Minibinder variants against an actinomycete endoribonuclease

The target was an endoribonuclease from Actinomycetes, possibly a single domain of it. Its site spanned the N-terminal loop, a strand and the end of a helix. Structures and outcomes alike were computed, so every statement about binding is a prediction from a modelled interface.

Target: MTNLAPASPAEARHPYSPVRSTEAGLVYISGQLGIVDGKVVDGGIVHETRQALANVRSKLASAGLELRHLVKITVYLASMDDRNAMDAIYQETLPEPLPARTCIAVAELPYKARVEFDAIAARD

Starting 68-residue binder: MVEIYEYKDKNGNARILTVVIEDGEIEFAVLNVRYKLDDGSYYYEPLKNFKDKKEILKAIEEFRRLNR

Predicted structure:
């Protein structure tokens, strides 16, 4: 099976790069929500966090990287009430050493999601 | 652990299958196109995620064949 790919990045049909890597080896990943097939997963903050981190892991894999390569994460929450539940899954998922982190609440996330992760990784 | 399979597509861009292996088992794979930009940076376009081991093994065989 072959999938058609855009001939160049300009022919891609979305207004951002899913994954960008600099020549120096920094890898930037577009923000990840707990989405499968365009829909936020059921089960609230716990399932959304698990899926969003799985999606971060998938985008890292696109660049040949693993969770251990993360150096910075920004966490956007729809409500700070969800922080402890999010952190439980976050701590289960990320290996040490943990990336630097910012965590804030925002007015609204796309798709009415409860959490979004913005991530930067570095190659070994 | 990741295993990476690659071939060059008709436009000269790298087609990449990254296979993620955890505890000796294939967990998932991602099919991508990697574009090398003029400034030496890279742009990756994910094309498909595979979670089914049978599909992943088939994709690996296809990549090996196309890398000829």
């Amino acid at each position: 099976m072959t999938n058609l790919a855009p001939a160049s990045p300009a022919e891609a049909r979305h207004p951002y790069s899913p994954v960008r890597s600099t020549e120096a080896g920094l890898v930037y990943i577009s923000g990840q929500l707990g989405i499968v097939d365009g829909k936020v997963v059921d089960g609230g903050i716990v399932h959304e966090t698990r899926q969003a981190l799985a999606n971060v892991r998938s985008k890292l894999a696109s660049a040949g990287l693993e969770l251990r390569h993360l150096v910075k994460i920004t966490v956007y929450l729809a409500s700070m009430d969800d922080r402890n539940a999010m952190d439980a899954i976050y701590q289960e998922t990320l290996p040490e050493p943990l990336p630097a982190r910012t965590c804030i609440a925002v007015a609204e996330l796309p798709y009415k999601a409860r959490v979004e992760f913005d991530a930067i990784a570095a190659r070994d | 652990m990741v295993e990476i399979y690659e071939y060059k597509d008709k436009n000269g861009n790298a087609r990449i299958l990254t296979v993620v292996i955890e505890d000796g088992e294939i967990e998932f794979a991602v099919l991508n196109v990697r574009y090398k930009l003029d400034d030496g940076s890279y742009y990756y376009e994910p094309l498909k995620n595979f979670k089914d081991k049978k599909e992943i093994l088939k994709a690996i065989e296809e990549f090996r064949r196309l890398n000829r």

Each variant was built on and compared with the incumbent, the best design so far. Mutated residues are the binder's; those they touch are the target's.

1. Y43S replaced a ring lying against Pro9, Ser17, Pro18 and Arg20; K48R replaced a lysine grazing Asn3. There was reason to expect neither stronger nor weaker binding. Ser43 hydrogen-bonded to Ser17, perhaps offsetting the lost packing, while Arg48 made no lasting contact.

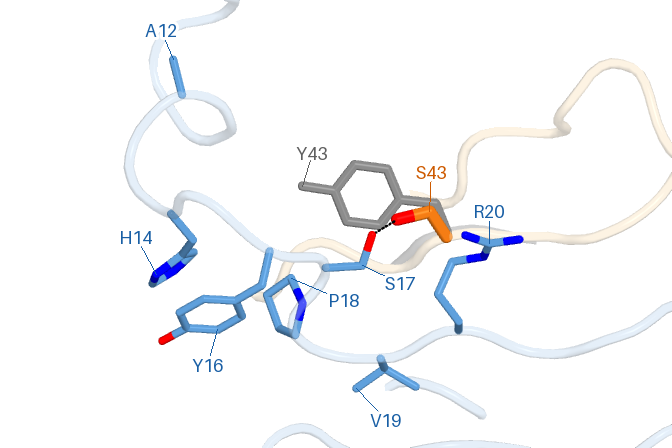
Y43S near target Ser17, Pro18 and Arg20, with the old side chain gray, the new orange and the target blue. In every panel, a dashed line is a polar contact in that particular model; the text goes by what most predictions agree on, which may be fewer bonds.

2. I4M and D39M changed residues that brushed Gly64 and Arg20/Glu23, respectively. Predicted affinity was lower than the incumbent's. Met4 packed against Gly64, but binder Ser41 lost its hydrogen bond to Arg20 and binder Tyr42 its packing on Ser21, possibly outweighing that gain.

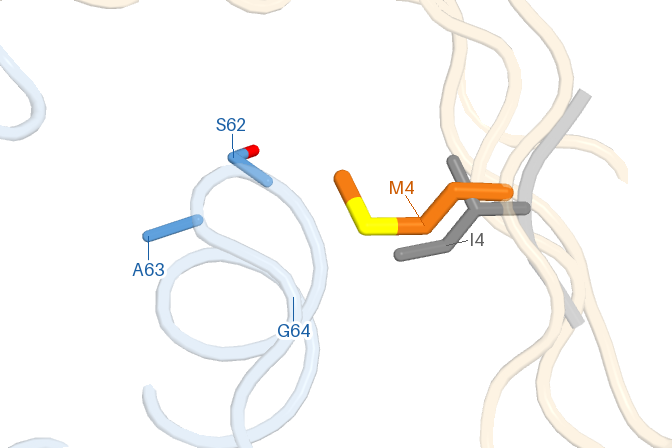
I4M near target Ala63 and Gly64.

3. F28Y added a hydroxyl to a ring resting on helix residues Arg57, Ser58 and Ala61; K48V accompanied it, near Asn3. Following these mutations, the binder was predicted to bind less tightly. Tyr28 hydrogen-bonded to the Arg57 backbone but left Ala61, apparently a poor trade.

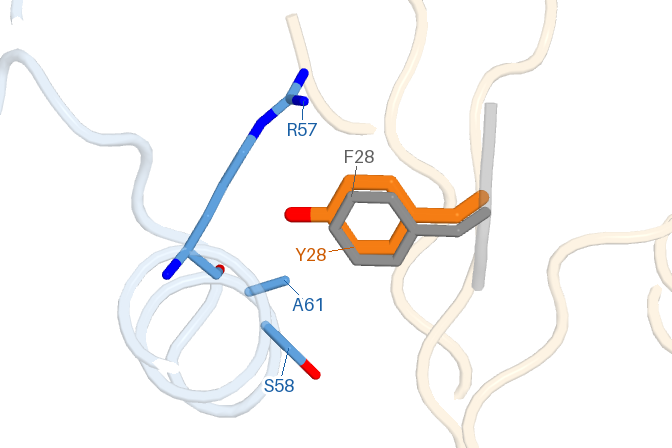
F28Y near target Arg57, Ser58 and Ala61.

4. S41N altered a hydrogen-bond partner of Arg20. Y44Q replaced a tyrosine that paired backbones with Val19, packed against Val19, Ser21, Ser62 and Ala63, and hydrogen-bonded to Arg123. With both in place, modelled binding was far worse. No reliable pose emerged; losing a ring bridging strand and helix was a plausible cause.

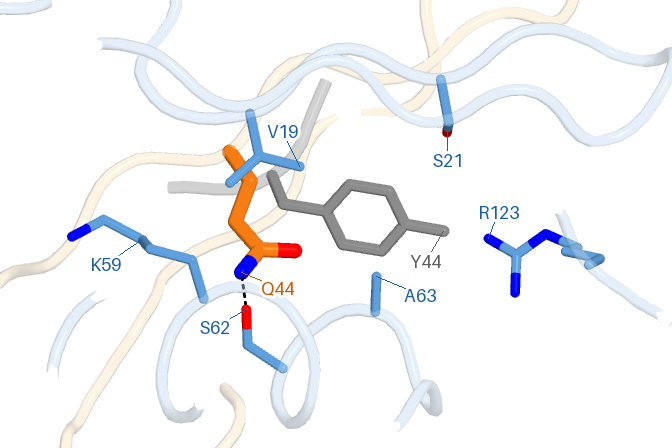
Y44Q near target Val19, Ala63 and Arg123.

5. E27L removed a salt bridge to Arg57, and E45K reversed the charge of a residue hydrogen-bonded to His14. Given these mutations, the variant was expected to fall far short of the incumbent. Its placement was uncertain. Neither new side chain can accept a hydrogen bond, which may have mattered.

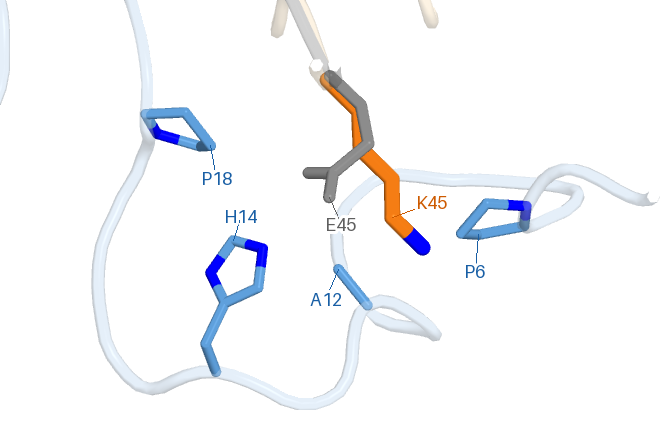
E45K overlaid on the incumbent's pose, near target His14.

6. Y35F removed the hydroxyl from a tyrosine that lay along Pro6 to Pro9 and hydrogen-bonded to the Pro6 backbone; N49K replaced a hydrogen-bond partner of Ser58. There was reason to expect much weaker binding. The model settled on no pose. The missing hydroxyl, or a lysine near the helix's basic residues, could have been responsible.

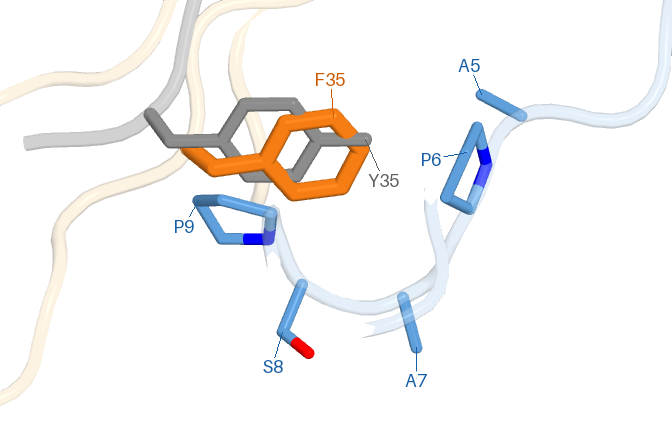
Y35F overlaid on the incumbent's pose, near target Pro6 to Pro9.

7. M1G trimmed a residue whose backbone hydrogen-bonded to Glu66; N32Y enlarged one that touched and hydrogen-bonded to Ser62. Predicted affinity was higher, and this variant became the incumbent. Gly1 kept the backbone bond. Tyr32 covered Ser62 and Ala63 and hydrogen-bonded to the Gly64 backbone, while binder Val30 settled against Ala61 and Ser62. Fuller coverage of the helix end probably helped, though neither mutation was tested alone.

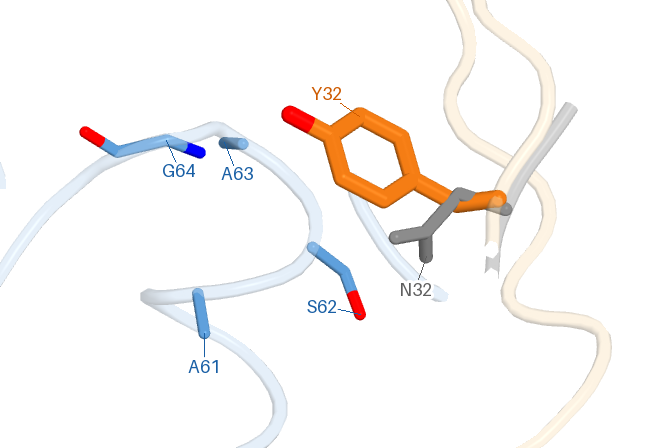
N32Y near target Ser62, Ala63 and Gly64.

8. G40N changed a glycine skimming Glu23; Y44E replaced the ring spanning Val19 to Ser21 and Ala63. Following these mutations, the binder was predicted to bind far less tightly. Glu44 kept the backbone pairing and formed a salt bridge with Arg123, but packed only on Val19; binder Glu45 lost its bond to His14. Charge pairing seemingly could not replace the ring.

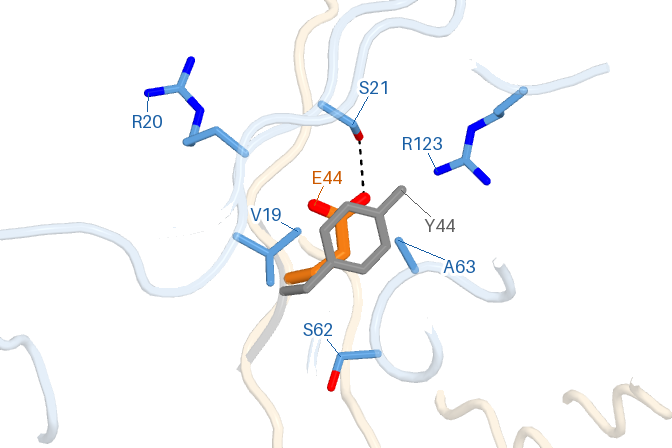
Y44E near target Val19, Ser21 and Arg123.

9. R15F replaced an arginine hydrogen-bonded to the Thr2 and Asn3 backbone; K48R changed a lysine with no persistent contact. With both in place, modelled binding was about the same. Phe15 rested against Ala5, suggesting that nonpolar contact could substitute for those bonds.

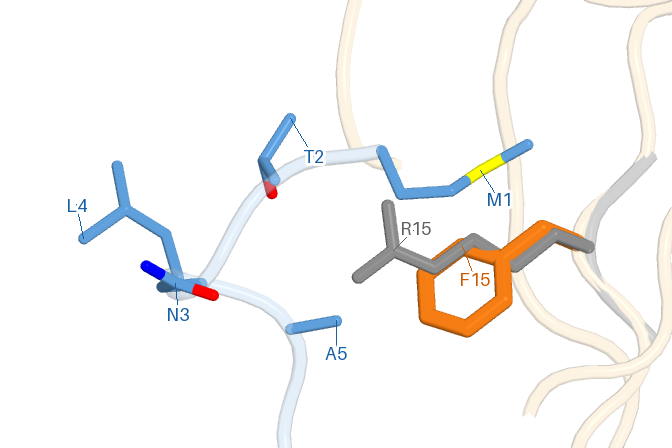
R15F near target Thr2, Asn3 and Ala5.

10. Y7T changed a residue with no stable contact, and G40D the glycine beside Glu23. Given these mutations, the variant was expected to roughly equal the incumbent. Asp40 packed against Glu23 despite their shared charge; contact and repulsion may have cancelled.

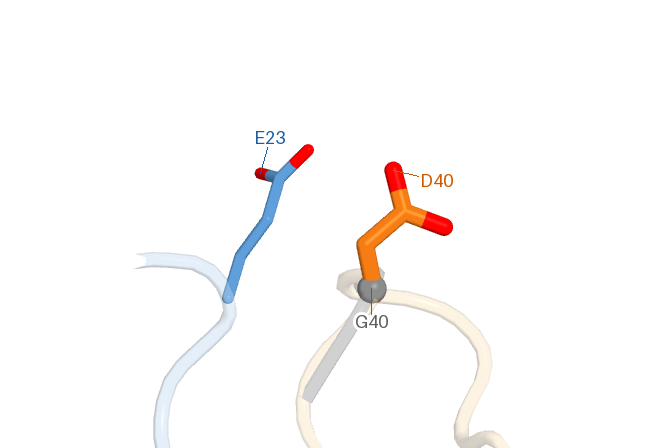
G40D near target Glu23.

11. V20F enlarged a valine grazing Arg57 and Ala61; D39L changed a loop residue without lasting contact. There was reason to expect much weaker binding. No dependable pose was found. The ring may have crowded the helix, although the earlier contacts explained little.

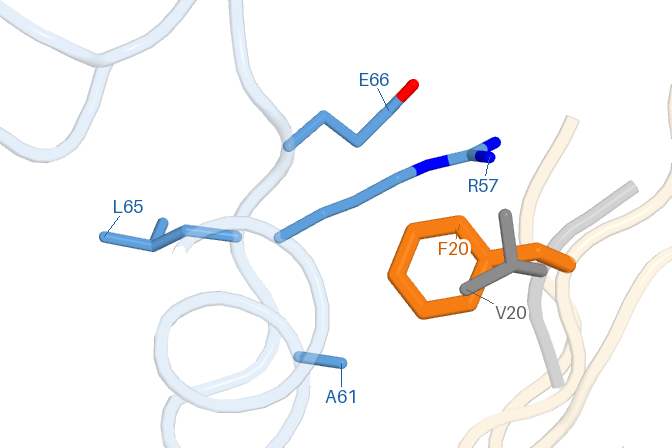
V20F near target Arg57 and Ala61.

12. E27Q neutralized a salt-bridge partner of Arg57; F50L changed a residue with no regular target contact. Predicted affinity was essentially unchanged. Gln27 only brushed Arg57, so that bridge seemed dispensable, shifting suspicion in variant 5 toward E45K or the leucine itself.

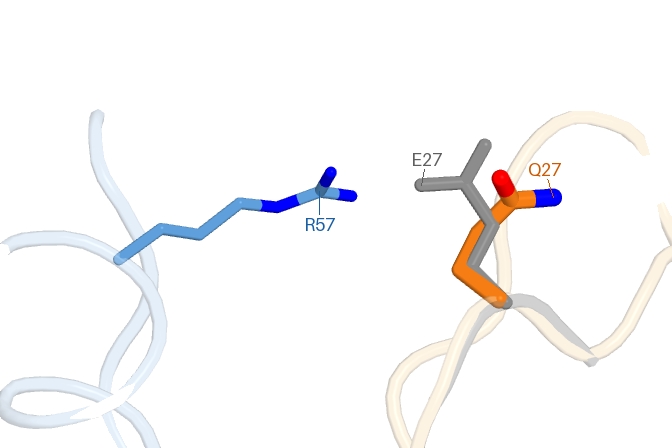
E27Q near target Arg57.

13. Y32T shrank the residue covering Ser62 to Gly64; N49V removed a hydrogen bond to Ser58. Following these mutations, the binder was predicted to bind more tightly, and it became the incumbent. Thr32 touched and hydrogen-bonded to Ser62, Val49 grazed Ser58, and binder Val30 shifted from Ser62 to Ser58. Both new side chains favor strands, a possible benefit, but their contributions were not separated.

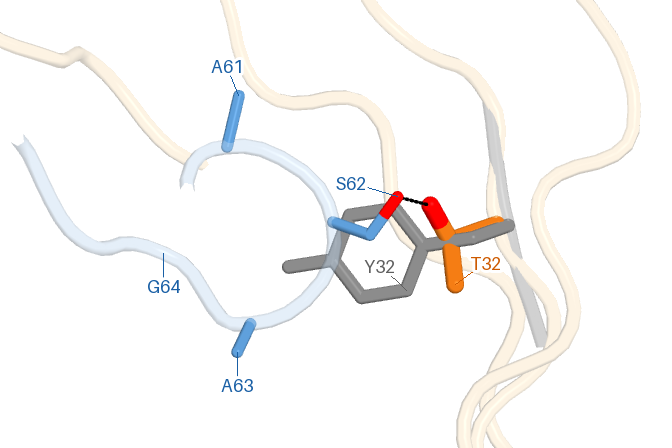
Y32T near target Ser62, Ala63 and Gly64.

14. Y35N replaced the ring on Pro6, Ser8 and Pro9, and Y44E the ring on Val19 and Ala63. With both in place, modelled binding was far worse. The complex had no trustworthy pose, plausibly because smaller polar residues could not cover either patch.

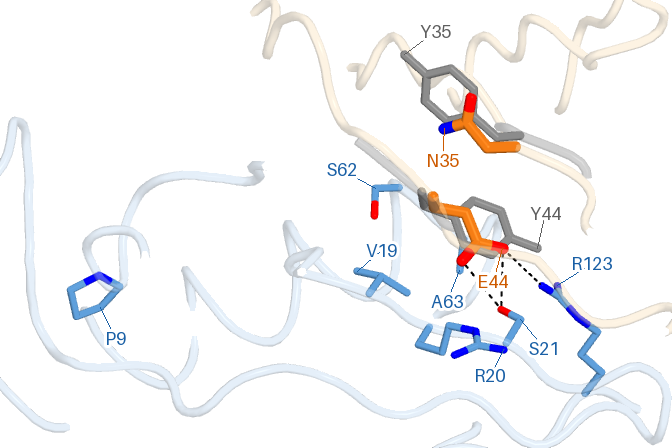
Y35N and Y44E near target Pro9, Val19 and Arg123.

15. F28Y changed the ring on Arg57, Ser58 and Ala61; E62A trimmed a helix residue brushing the target's Met1. Given these mutations, the variant was expected to fall short of the incumbent. Tyr28 packed only against Ser58, which binder Val30 no longer did. As in variant 3, the hydroxyl appeared to draw the ring off Ala61.

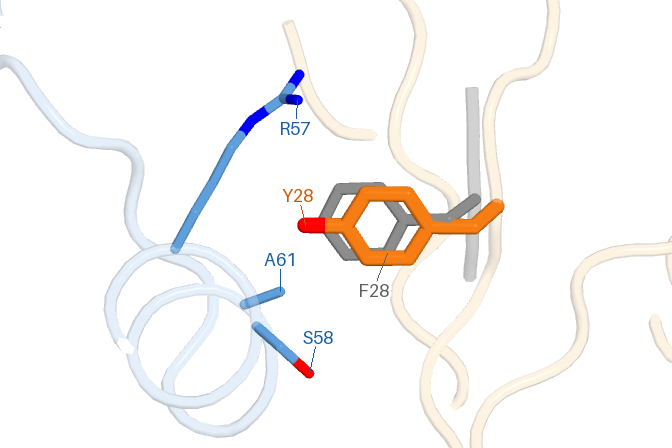
F28Y near target Arg57, Ser58 and Ala61.

16. V30I enlarged a valine against Ser58 and Ala61; P46D replaced a proline against Pro18 and Lys59. There was reason to expect much weaker binding. Ile30 kept both contacts. Asp46 gained a salt bridge to Lys59 and a hydrogen bond to Ser62, but left Pro18. Burying a carboxylate may have cost more than these bonds returned.

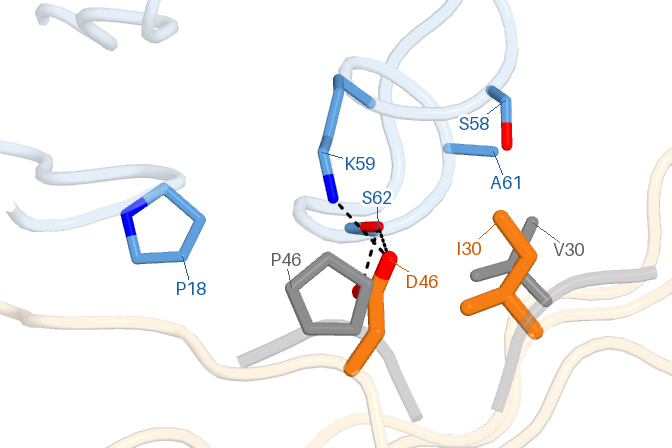
V30I and P46D near target Pro18, Ser58, Lys59 and Ala61.

17. G1M restored methionine where the backbone bonded to Glu66; T32D put a charge on the residue hydrogen-bonded to Ser62. Predicted affinity was far lower, with no convincing pose. Since the starting binder had accommodated methionine, aspartate was the likelier cause: carbonyls exposed at a helix's C-terminal end disfavor negative charge.

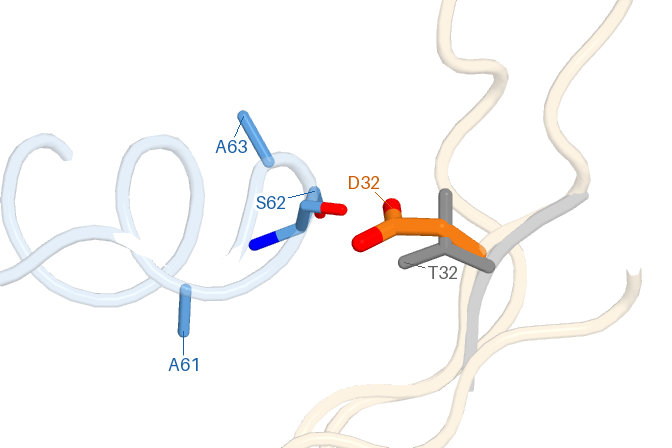
T32D overlaid on the incumbent's pose, near target Ala61 to Ala63.

18. V30F enlarged the valine on Ser58 and Ala61; F63Y changed a helix residue without sustained target contact. Following these mutations, the binder was predicted to bind far less tightly. No pose was secure. Phe30 probably lacked room, though Tyr63 might have disturbed the binder's fold.

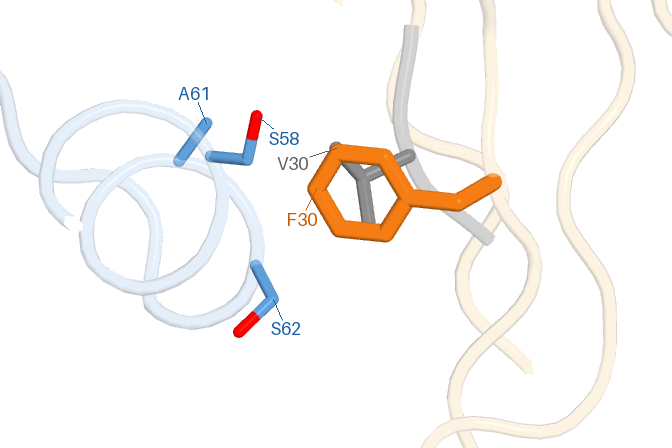
V30F near target Ser58, Ala61 and Ser62.

Variant 13 was the best overall, carrying M1G, N32T and N49V relative to the start. It had a confidently modelled interface and was predicted to bind far better than the starting design.

Final binder: GVEIYEYKDKNGNARILTVVIEDGEIEFAVLTVRYKLDDGSYYYEPLKVFKDKKEILKAIEEFRRLNR

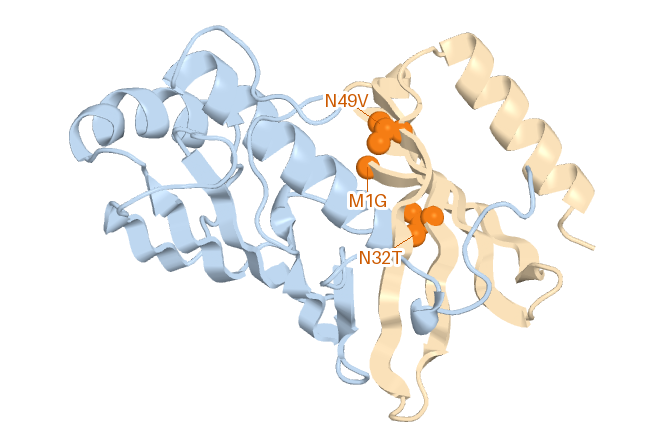
The final complex, with the target pale blue, the binder pale orange and side chains differing from the start as orange spheres.

The predictions favored a binder strand paired with target Val19 to Ser21, with Tyr44 reaching target Ala63 and Arg123 and Pro46 against target Pro18 and Lys59. Along the target's N-terminal loop, they supported keeping binder Tyr35 on Pro6 to Pro9 and binder Glu45 at His14. Against the target helix, they favored binder Phe28, compact valines at 20 and 30, and an uncharged residue at 32, best as threonine alongside Val49. Binder positions 15, 40, 43 and 48 appeared tolerant, and position 27 did not need its charge.

Because mutations came in pairs, these assignments remain inferences. The predictions argued against smaller polar replacements for binder Tyr35 or Tyr44, a hydroxyl on ring 28, extra bulk at 20 or 30, acids at 32 or 46, and lysine at 45 or 49. Where a new salt bridge came at the expense of packing, predicted binding fell sharply.